The target is a YwqK family antitoxin from a toxin-antitoxin system of an uncultured Psychroserpens species. Its sequence is: MQSTGSFKDGKIVGQWTWFFKTGEPRGIGGFNDNEQKHGLWKRYHANGQLWDEGQFENGKKKGTWKVYSDAGELLKTQTFK

The binder is an antibody Fv, numbered sequentially along each chain, and it starts as: VH: QVQLVQSGAEVKKPGASVKVSCKASGYTLTRFDIHWVRQAPGQGLEYMGWINPKKGNTNYAQKFQGRVTMTRDTSISTVYMEVRRLRSDDTAVYYCATLDHLGNVWGQGTLVTVSS VL: DIVMTQSPSSLSASVGDRVTITCRASQNIYGYLHWYQHEPGKAPKLLIYAAEDLQGGVTSRFSGSGSGTDFTLTISTLQPEDFATYYCLQMFALPYTFGGGTKVDIK

Predicted structure:
């Protein structure tokens, strides 16, 4: 299983988790009722380190996003309006 | 200036070992994992594995497991890659690199020639 | 290991041509695919990361597309300096793996 989450009326909704084949989380995040990315999202490097995290609002990045190296070091902070 | 500077070319006989150094300058070595990639003559790029310079943990592609060792010395901002029991098909240019798009830096390459 | 099948292995084209190079993964790698340019005697150079994002400092003549298993690098208007070998690299699963390369010769 590469992902787990919920459907409503055949549409992707709510919190979803995606996985590497090793079982480690690849990505975690939610969707609004229109199947757009919404809320806190995280993605991971293949080695298990956090890659980036931030907020989506109705499919668009919002607020502060942080990007990390494969060694776990904060590389970049970017703000979206 | 941010760079990775590798040790010079080496000529080795089959059965010997080679240890290539990779020194970071212009940035803190522990900021990225260091990856190793090689290219044999007339061949494509081949991924070998990585080392986390802070923790010292490693991951090797299965082909190299048991023959390759990666180490680091953070006091001199340097990682090392050693290939043991060299064969003629280990002749290649060996690169160290950081592979993140926010820090994509490659060493100049080190030619290792394995011949009798 | 994830096998990356790159095609063509070589091609010849004229300056000004549109060139398309493809890479196919043996399994879904989503968008964890990167494109490199490699000139003999130099270190590889990152062109496109995450399938479609142009690396800083790289000319916009290069573009990437695709997700899942099928990916494309496009050079919109081939220039003499684009003579090189191009590689895709998947970074979805360890060990990372390169495609076999596409050598682009300028006629």
């Amino acid at each position: 299983m590469q992902s787990t989450g919920s459907f409503k009326d055949g549409k992707i909704v709510g919190q979803w988790t995606w996985f590497f084949k090793t079982g480690e989380p690849r990505g975690i995040g939610g969707f609004n009722d229109n199947e757009q990315k919404h809320g806190l999202w995280k993605r991971y490097h293949a080695n298990g380190q956090l890659w980036d995290e931030g907020q989506f609002e109705n499919g668009k990045k919002k607020g502060t996003w942080k990007v990390y190296s494969d060694a776990g070091e904060l590389l970049k902070t970017q703000t979206f309006k | 200036q941010v760079q990775l500077v590798q040790s010079g070319a080496e000529v080795k006989k089959p059965g010997a070992s080679v240890k290539v150094s990779c020194k970071a300058s212009g940035y803190t070595l522990t900021r990225f994992d260091i990856h190793w990639v090689r290219q044999a003559p007339g061949q494509g790029l081949e991924y070998m594995g990585w080392i986390n310079p802070k923790k010292g943990n490693t991951n090797y592609a299965q082909k190299f497991q048991g023959r390759v060792t990666m180490t680091r010395d953070t006091s001199i901002s340097t990682v090392y890659m050693e290939v043991r029991r060299l064969r003629s098909d280990d002749t290649a240019v060996y690169y160290c690199a950081t592979l993140d798009h926010l820090g994509n830096v490659w060493g100049q390459g080190t030619l290792v020639t394995v011949s009798s | 290991d994830i096998v990356m099948t790159q095609s063509p292995s070589s091609l010849s084209a004229s300056v000004g041509d549109r060139v398309t190079i493809t890479c196919r993964a043996s399994q879904n790698i989503y968008g964890y695919l990167h494109w490199y340019q490699h000139e003999p005697g130099k270190a590889p150079k990152l062109l496109i990361y995450a399938a479609e994002d142009l690396q800083g400092g790289v000319t916009s003549r290069f573009s990437g597309s695709g997700s899942g298993t099928d990916f494309t690098l496009t050079i919109s208007t081939l220039q003499p300096e684009d003579f090189a070998t191009y590689y895709c690299l998947q970074m979805f699963a360890l060990p990372y793996t390169f495609g076999g390369g596409t050598k682009v010769d300028i006629k």

The site spans target strands and loops, mixing hydrophobic residues (F20, W51, L75) with basic (K21, R26) and acidic ones (D70, E73). All structures and outcomes here come from comparing predicted complexes, not from measurement. Each candidate is built on and judged against the template, the best design so far.

The first candidate carries heavy-chain R31->Q in CDR-H1. The arginine lies against target E73 and L75, and its backbone hydrogen-bonds to target S69. Once glutamine is introduced, predicted binding weakens. The complex cannot be modelled reliably, but losing a positive charge beside E73 is a plausible cause.

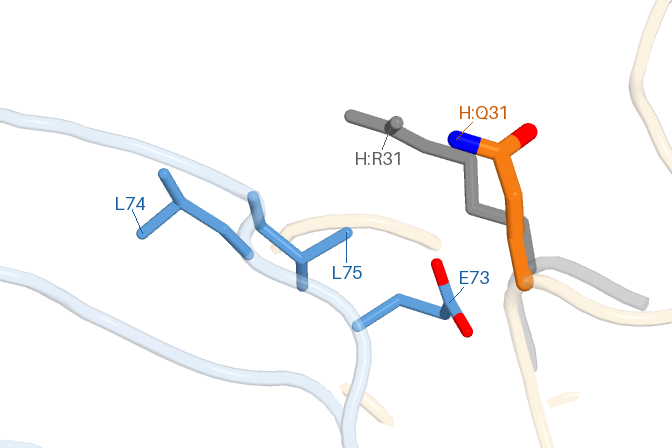
Heavy-chain R31->Q is shown near target E73, L74 and L75, with the old side chain gray, the new one orange and the target residues blue. Only one of the repeated predictions is pictured each time, with dashes for its possible hydrogen bonds; the text counts only contacts that most of the models share.

Heavy-chain R31->Y/H35->N replaces the same arginine along with a histidine that hydrogen-bonds to target D70. In the prediction, this looks like a large step backward. No dependable structure emerges, and the loss cannot be assigned to either change.

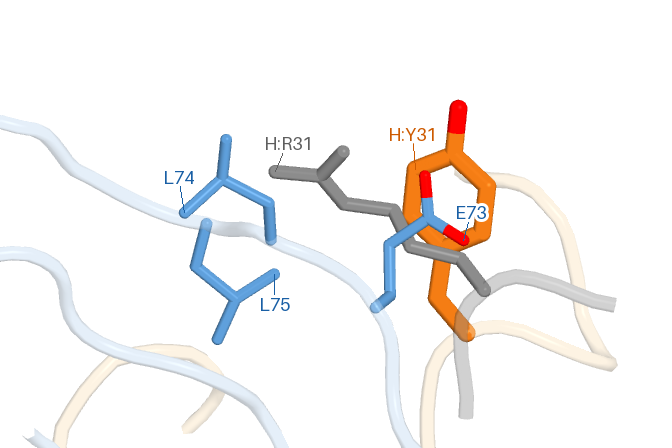
Heavy-chain R31->Y is shown beside target E73, L74 and L75.

Heavy-chain D33->N/D100->Y replaces two acids. The first hydrogen-bonds to target N47 and rests against D70 and A71; the second, in CDR-H3, only grazes the surface around target S69. This variant is dropped, with far worse predicted binding. Its placement is uncertain, though tyrosine may be too bulky here.

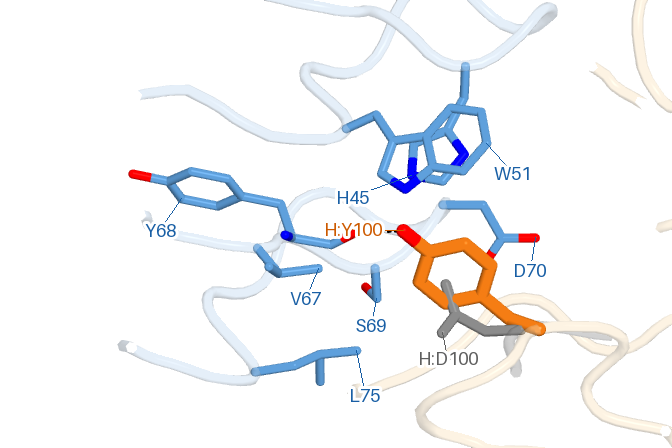
Heavy-chain D100->Y is shown among target H45, Y68, S69, D70 and L75.

Heavy-chain D33->K/D100->W exchanges the same two acids near target D70 for lysine and tryptophan. In short, much weaker binding is expected. Again there is no reliable complex. Both pairs put a large ring at heavy-chain position 100, which suggests crowding without isolating it.

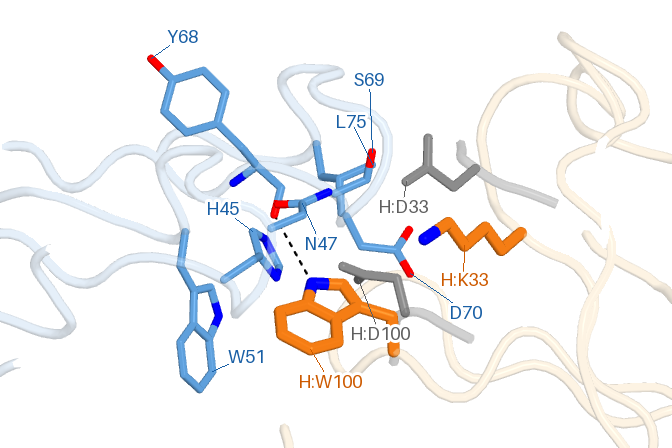
Heavy-chain D33->K/D100->W is shown with target N47, S69, D70 and L75.

Light-chain Y30->R, in CDR-L1, replaces a ring that leans on target R26. With arginine in place, predicted binding is neither tighter nor weaker, and the starting design remains the template. The arginine touches target M1, and the light-chain F92 backbone gains a hydrogen bond to R26. Repulsion between the two arginines may cancel these gains.

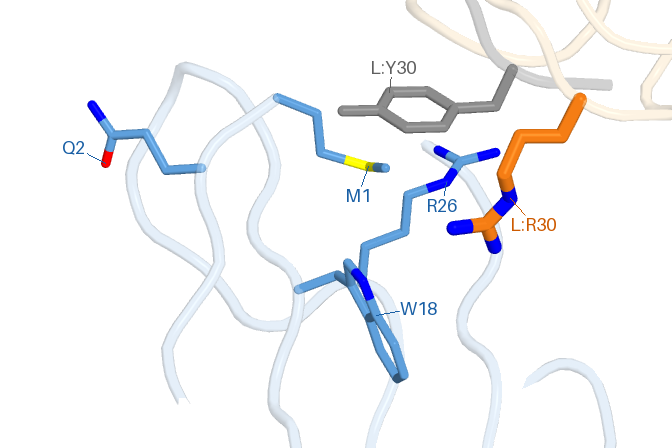
Light-chain Y30->R is shown near target M1 and R26.

Light-chain F92->G, in CDR-L3, removes a ring that contacts target F20 and R26. The modelled result is a large improvement, and this candidate becomes the template. Glycine itself makes little contact, but light-chain Y30 now reaches target F20 and hydrogen-bonds to the K21 backbone. Removing bulk probably lets the neighboring loops settle against the target.

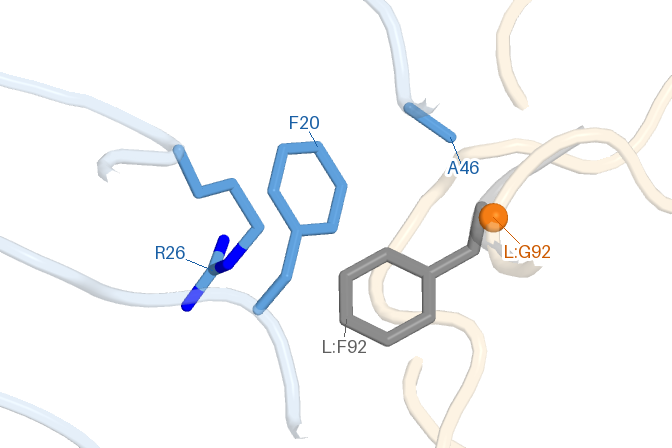
Light-chain F92->G is shown with target F20, R26 and A46.

Heavy-chain L102->V shortens a CDR-H3 side chain that touches target V67, L75 and K76. The variant is set aside, as it is predicted to bind worse. Valine keeps L75 and K76 but no longer reaches V67, a loss that apparently outweighs new hydrogen bonds elsewhere.

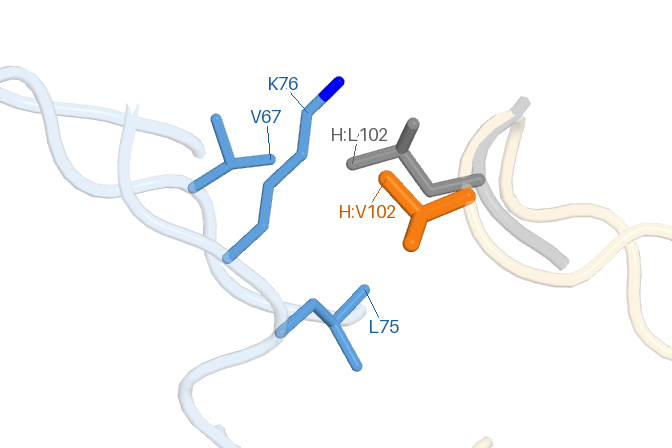
Heavy-chain L102->V is shown against target V67, L75 and K76.

Heavy-chain D33->N is tried alone. The aspartate hydrogen-bonds to target N47 and, through its backbone, to target D70, whose negative charge lies close to its own. The computed verdict is better binding, and the change joins the template. Asparagine gives up N47, keeps the contacts with D70 and A71, and adds a hydrogen bond to the D70 backbone. A neutral group of similar shape probably relieves repulsion. This also points to the tyrosine as the likely problem in heavy-chain D33->N/D100->Y.

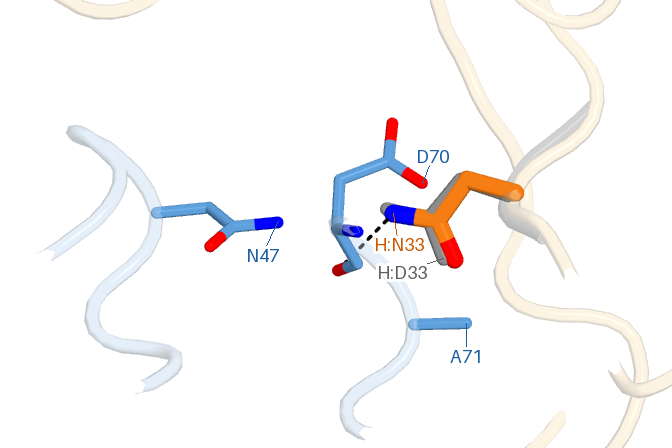
Heavy-chain D33->N is shown beside target N47, D70 and A71.

The next candidate is heavy-chain L102->V/light-chain A93->E. The leucine contacts target V67, L75 and K76, while the alanine merely brushes target A46. Once both changes are introduced, predicted binding tightens, and both enter the template. Valine again loses V67. Glutamate lies along target F20 and K21, hydrogen-bonds to the K21 backbone and forms a salt bridge with R26, while light-chain Y30 gives up its F20 and K21 contacts. Since valine alone was unfavorable, glutamate is the likelier source of the gain, although that test used an earlier template.

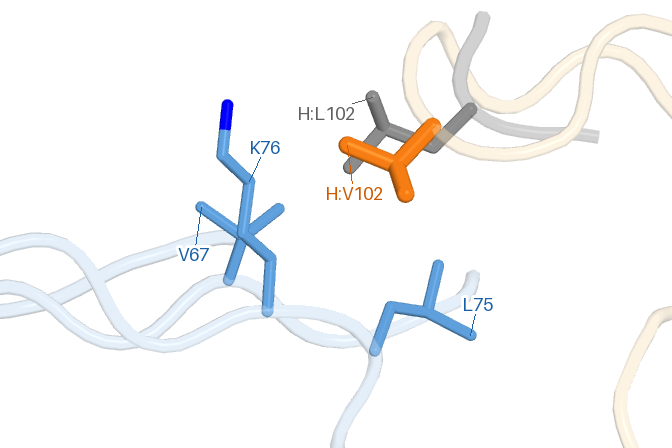
Heavy-chain L102->V, one change of the pair, is shown with target V67, L75 and K76.

Heavy-chain R31->E reverses the charge of a residue that now touches target E73 and hydrogen-bonds to the L74 backbone. The mutant is predicted to be a step backward. Glutamate retains only the backbone bond to target S69, and CDR-H3 loses some packing. An acid probably makes a poor neighbor for E73, even though heavy-chain K54 gains a salt bridge to it.

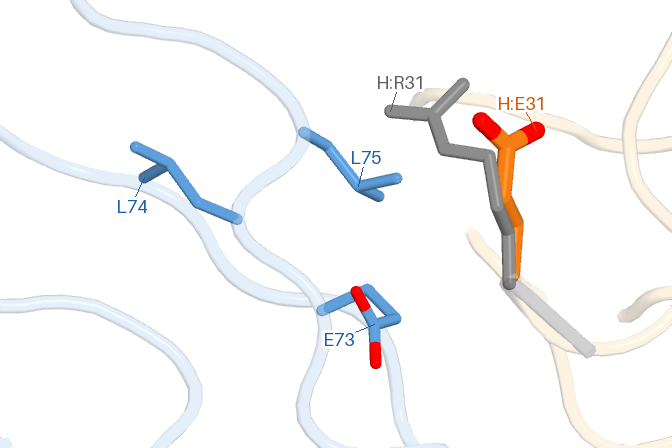
Heavy-chain R31->E is shown near target E73, L74 and L75.

Light-chain Y32->Q/E93->F replaces the glutamate paired with target R26 and a tyrosine that contacts target F20, R26, R43 and W51. The tyrosine also hydrogen-bonds to the target backbone at R26 and Y44. This variant is dropped for far worse predicted binding. Glutamine touches only W51 and phenylalanine only R26. Both positions lose polar bonds and packing, so either could be responsible.

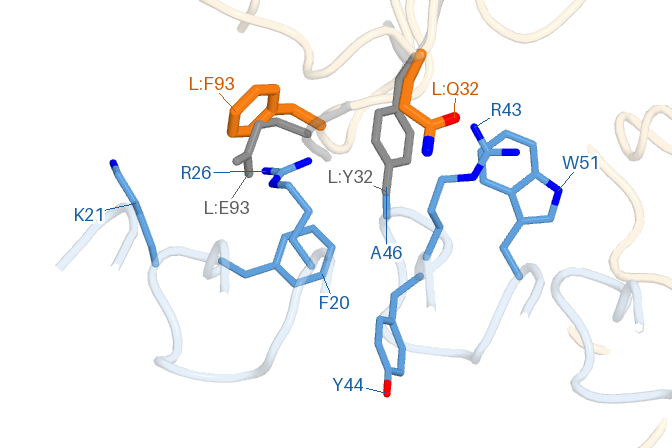
Light-chain Y32->Q/E93->F is shown among target F20, K21, R26, Y44 and W51.

Heavy-chain R31->K substitutes another base for the arginine beside target E73 and L74. In brief, no real change in binding is expected, and the template stands. Lysine loses the L74 hydrogen bond but contacts target E73 and L75, suggesting that a long, positive side chain is enough.

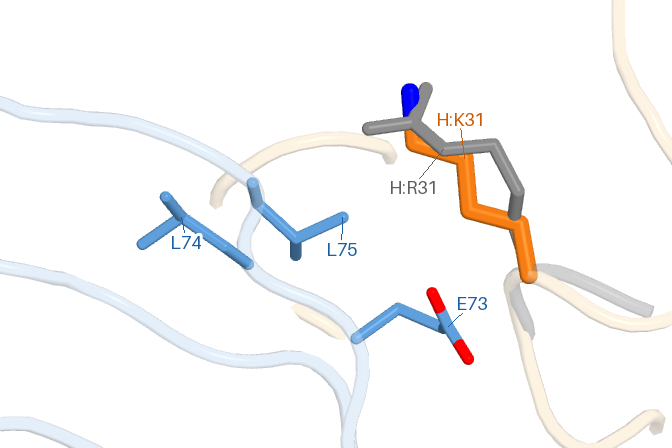
Heavy-chain R31->K is shown with target E73, L74 and L75.

Heavy-chain D100->S/light-chain G92->F alters both CDR3 loops. The aspartate rests on target S69 and L75 and hydrogen-bonds to the D70 backbone; the glycine backbone bonds to target R26. With these changes, the Fv becomes a weaker binder in the prediction. Serine scarcely reaches L75. Phenylalanine keeps the backbone bond and touches target M1 and R26, but light-chain E93 loses its hold on target K21. Either change could account for the decline.

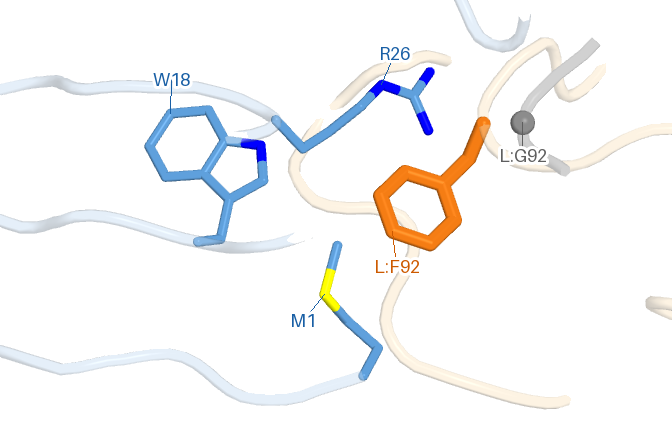
Light-chain G92->F is shown near target M1, W18 and R26.

Light-chain Y32->F removes only the hydroxyl from the tyrosine bonded to the target backbone at R26 and Y44. The modelled mutant looks like a large setback. The ring still touches target R26 and W51, but both hydrogen bonds vanish, along with the contacts to target F20 and R43. The hydroxyl probably anchors the ring where it packs most fully.

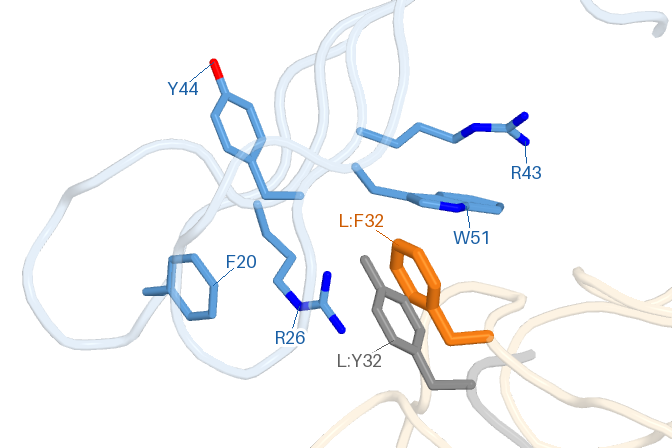
Light-chain Y32->F is shown among target F20, R26, R43, Y44 and W51.

Heavy-chain R31->N/light-chain E93->K replaces the arginine bonded to target L74 and the glutamate that engages target F20, K21 and R26. The variant is discarded, with much poorer predicted binding. Asparagine keeps target S69 and E73 but loses L74, and lysine only skims target A46. Repulsion from K21 and R26 is plausible, although the two changes cannot be separated.

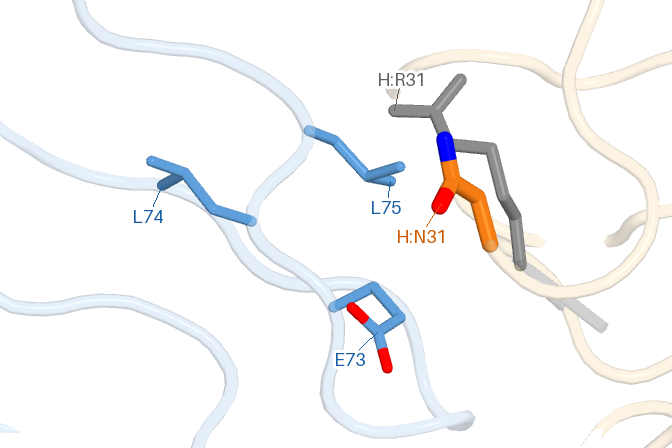
Heavy-chain R31->N is shown beside target E73, L74 and L75.

Heavy-chain R31->K/light-chain G92->F changes the arginine beside target E73 and the glycine bonded to target R26. The predicted result, in short, is worse binding. Lysine contacts target E73 and L75, and phenylalanine contacts target M1 and R26, while light-chain Y30 loses target R26 and light-chain Y32 loses target F20. Because lysine alone was neutral, the likely cause is the phenylalanine disturbing its neighbors.

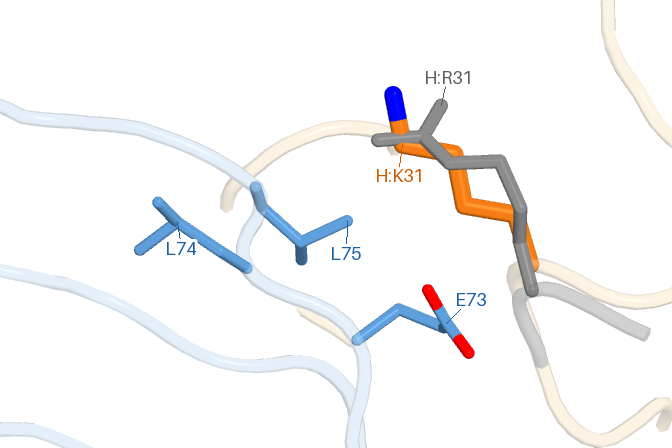
Heavy-chain R31->K, one change of the pair, is shown near target E73, L74 and L75.

The best design carries heavy-chain D33->N/L102->V and light-chain F92->G/A93->E. Its interface is modelled with confidence, and it is predicted to bind far better than the starting Fv. Its sequence is: VH: QVQLVQSGAEVKKPGASVKVSCKASGYTLTRFNIHWVRQAPGQGLEYMGWINPKKGNTNYAQKFQGRVTMTRDTSISTVYMEVRRLRSDDTAVYYCATLDHVGNVWGQGTLVTVSS VL: DIVMTQSPSSLSASVGDRVTITCRASQNIYGYLHWYQHEPGKAPKLLIYAAEDLQGGVTSRFSGSGSGTDFTLTISTLQPEDFATYYCLQMGELPYTFGGGTKVDIK

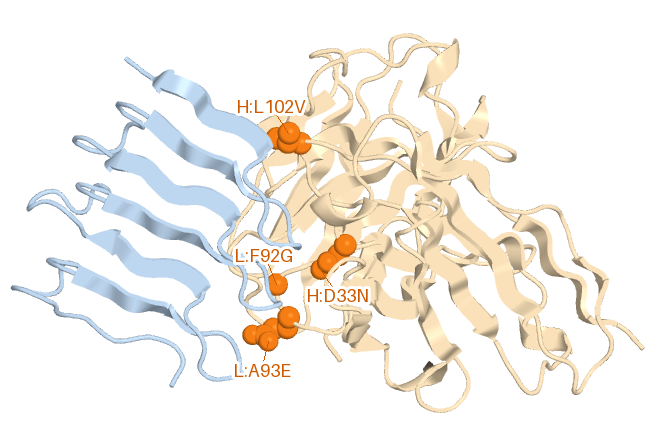
The final complex is shown with the target pale blue, the binder pale orange and the side chains that differ from the start as orange spheres.

Against the target's basic and aromatic patch around F20, K21, R26 and W51, the predictions favor light-chain tyrosine at 32, hydroxyl included, glycine at 92 to leave room, and probably glutamate at 93 to pair with R26. Against the target's acidic loop bearing D70 and E73, they favor arginine or lysine at heavy-chain 31 and neutral asparagine at 33. Heavy-chain 100 is best left as aspartate, though its replacements were tested only in pairs. Heavy-chain 102 supplies hydrophobic contact with target L75, and leucine may serve better than the valine carried forward.

The predictions argue against an acid or a neutral amide at heavy-chain 31, phenylalanine at light-chain 32 or 92 and, less certainly, a large ring at heavy-chain 100 or a positive charge at light-chain 93.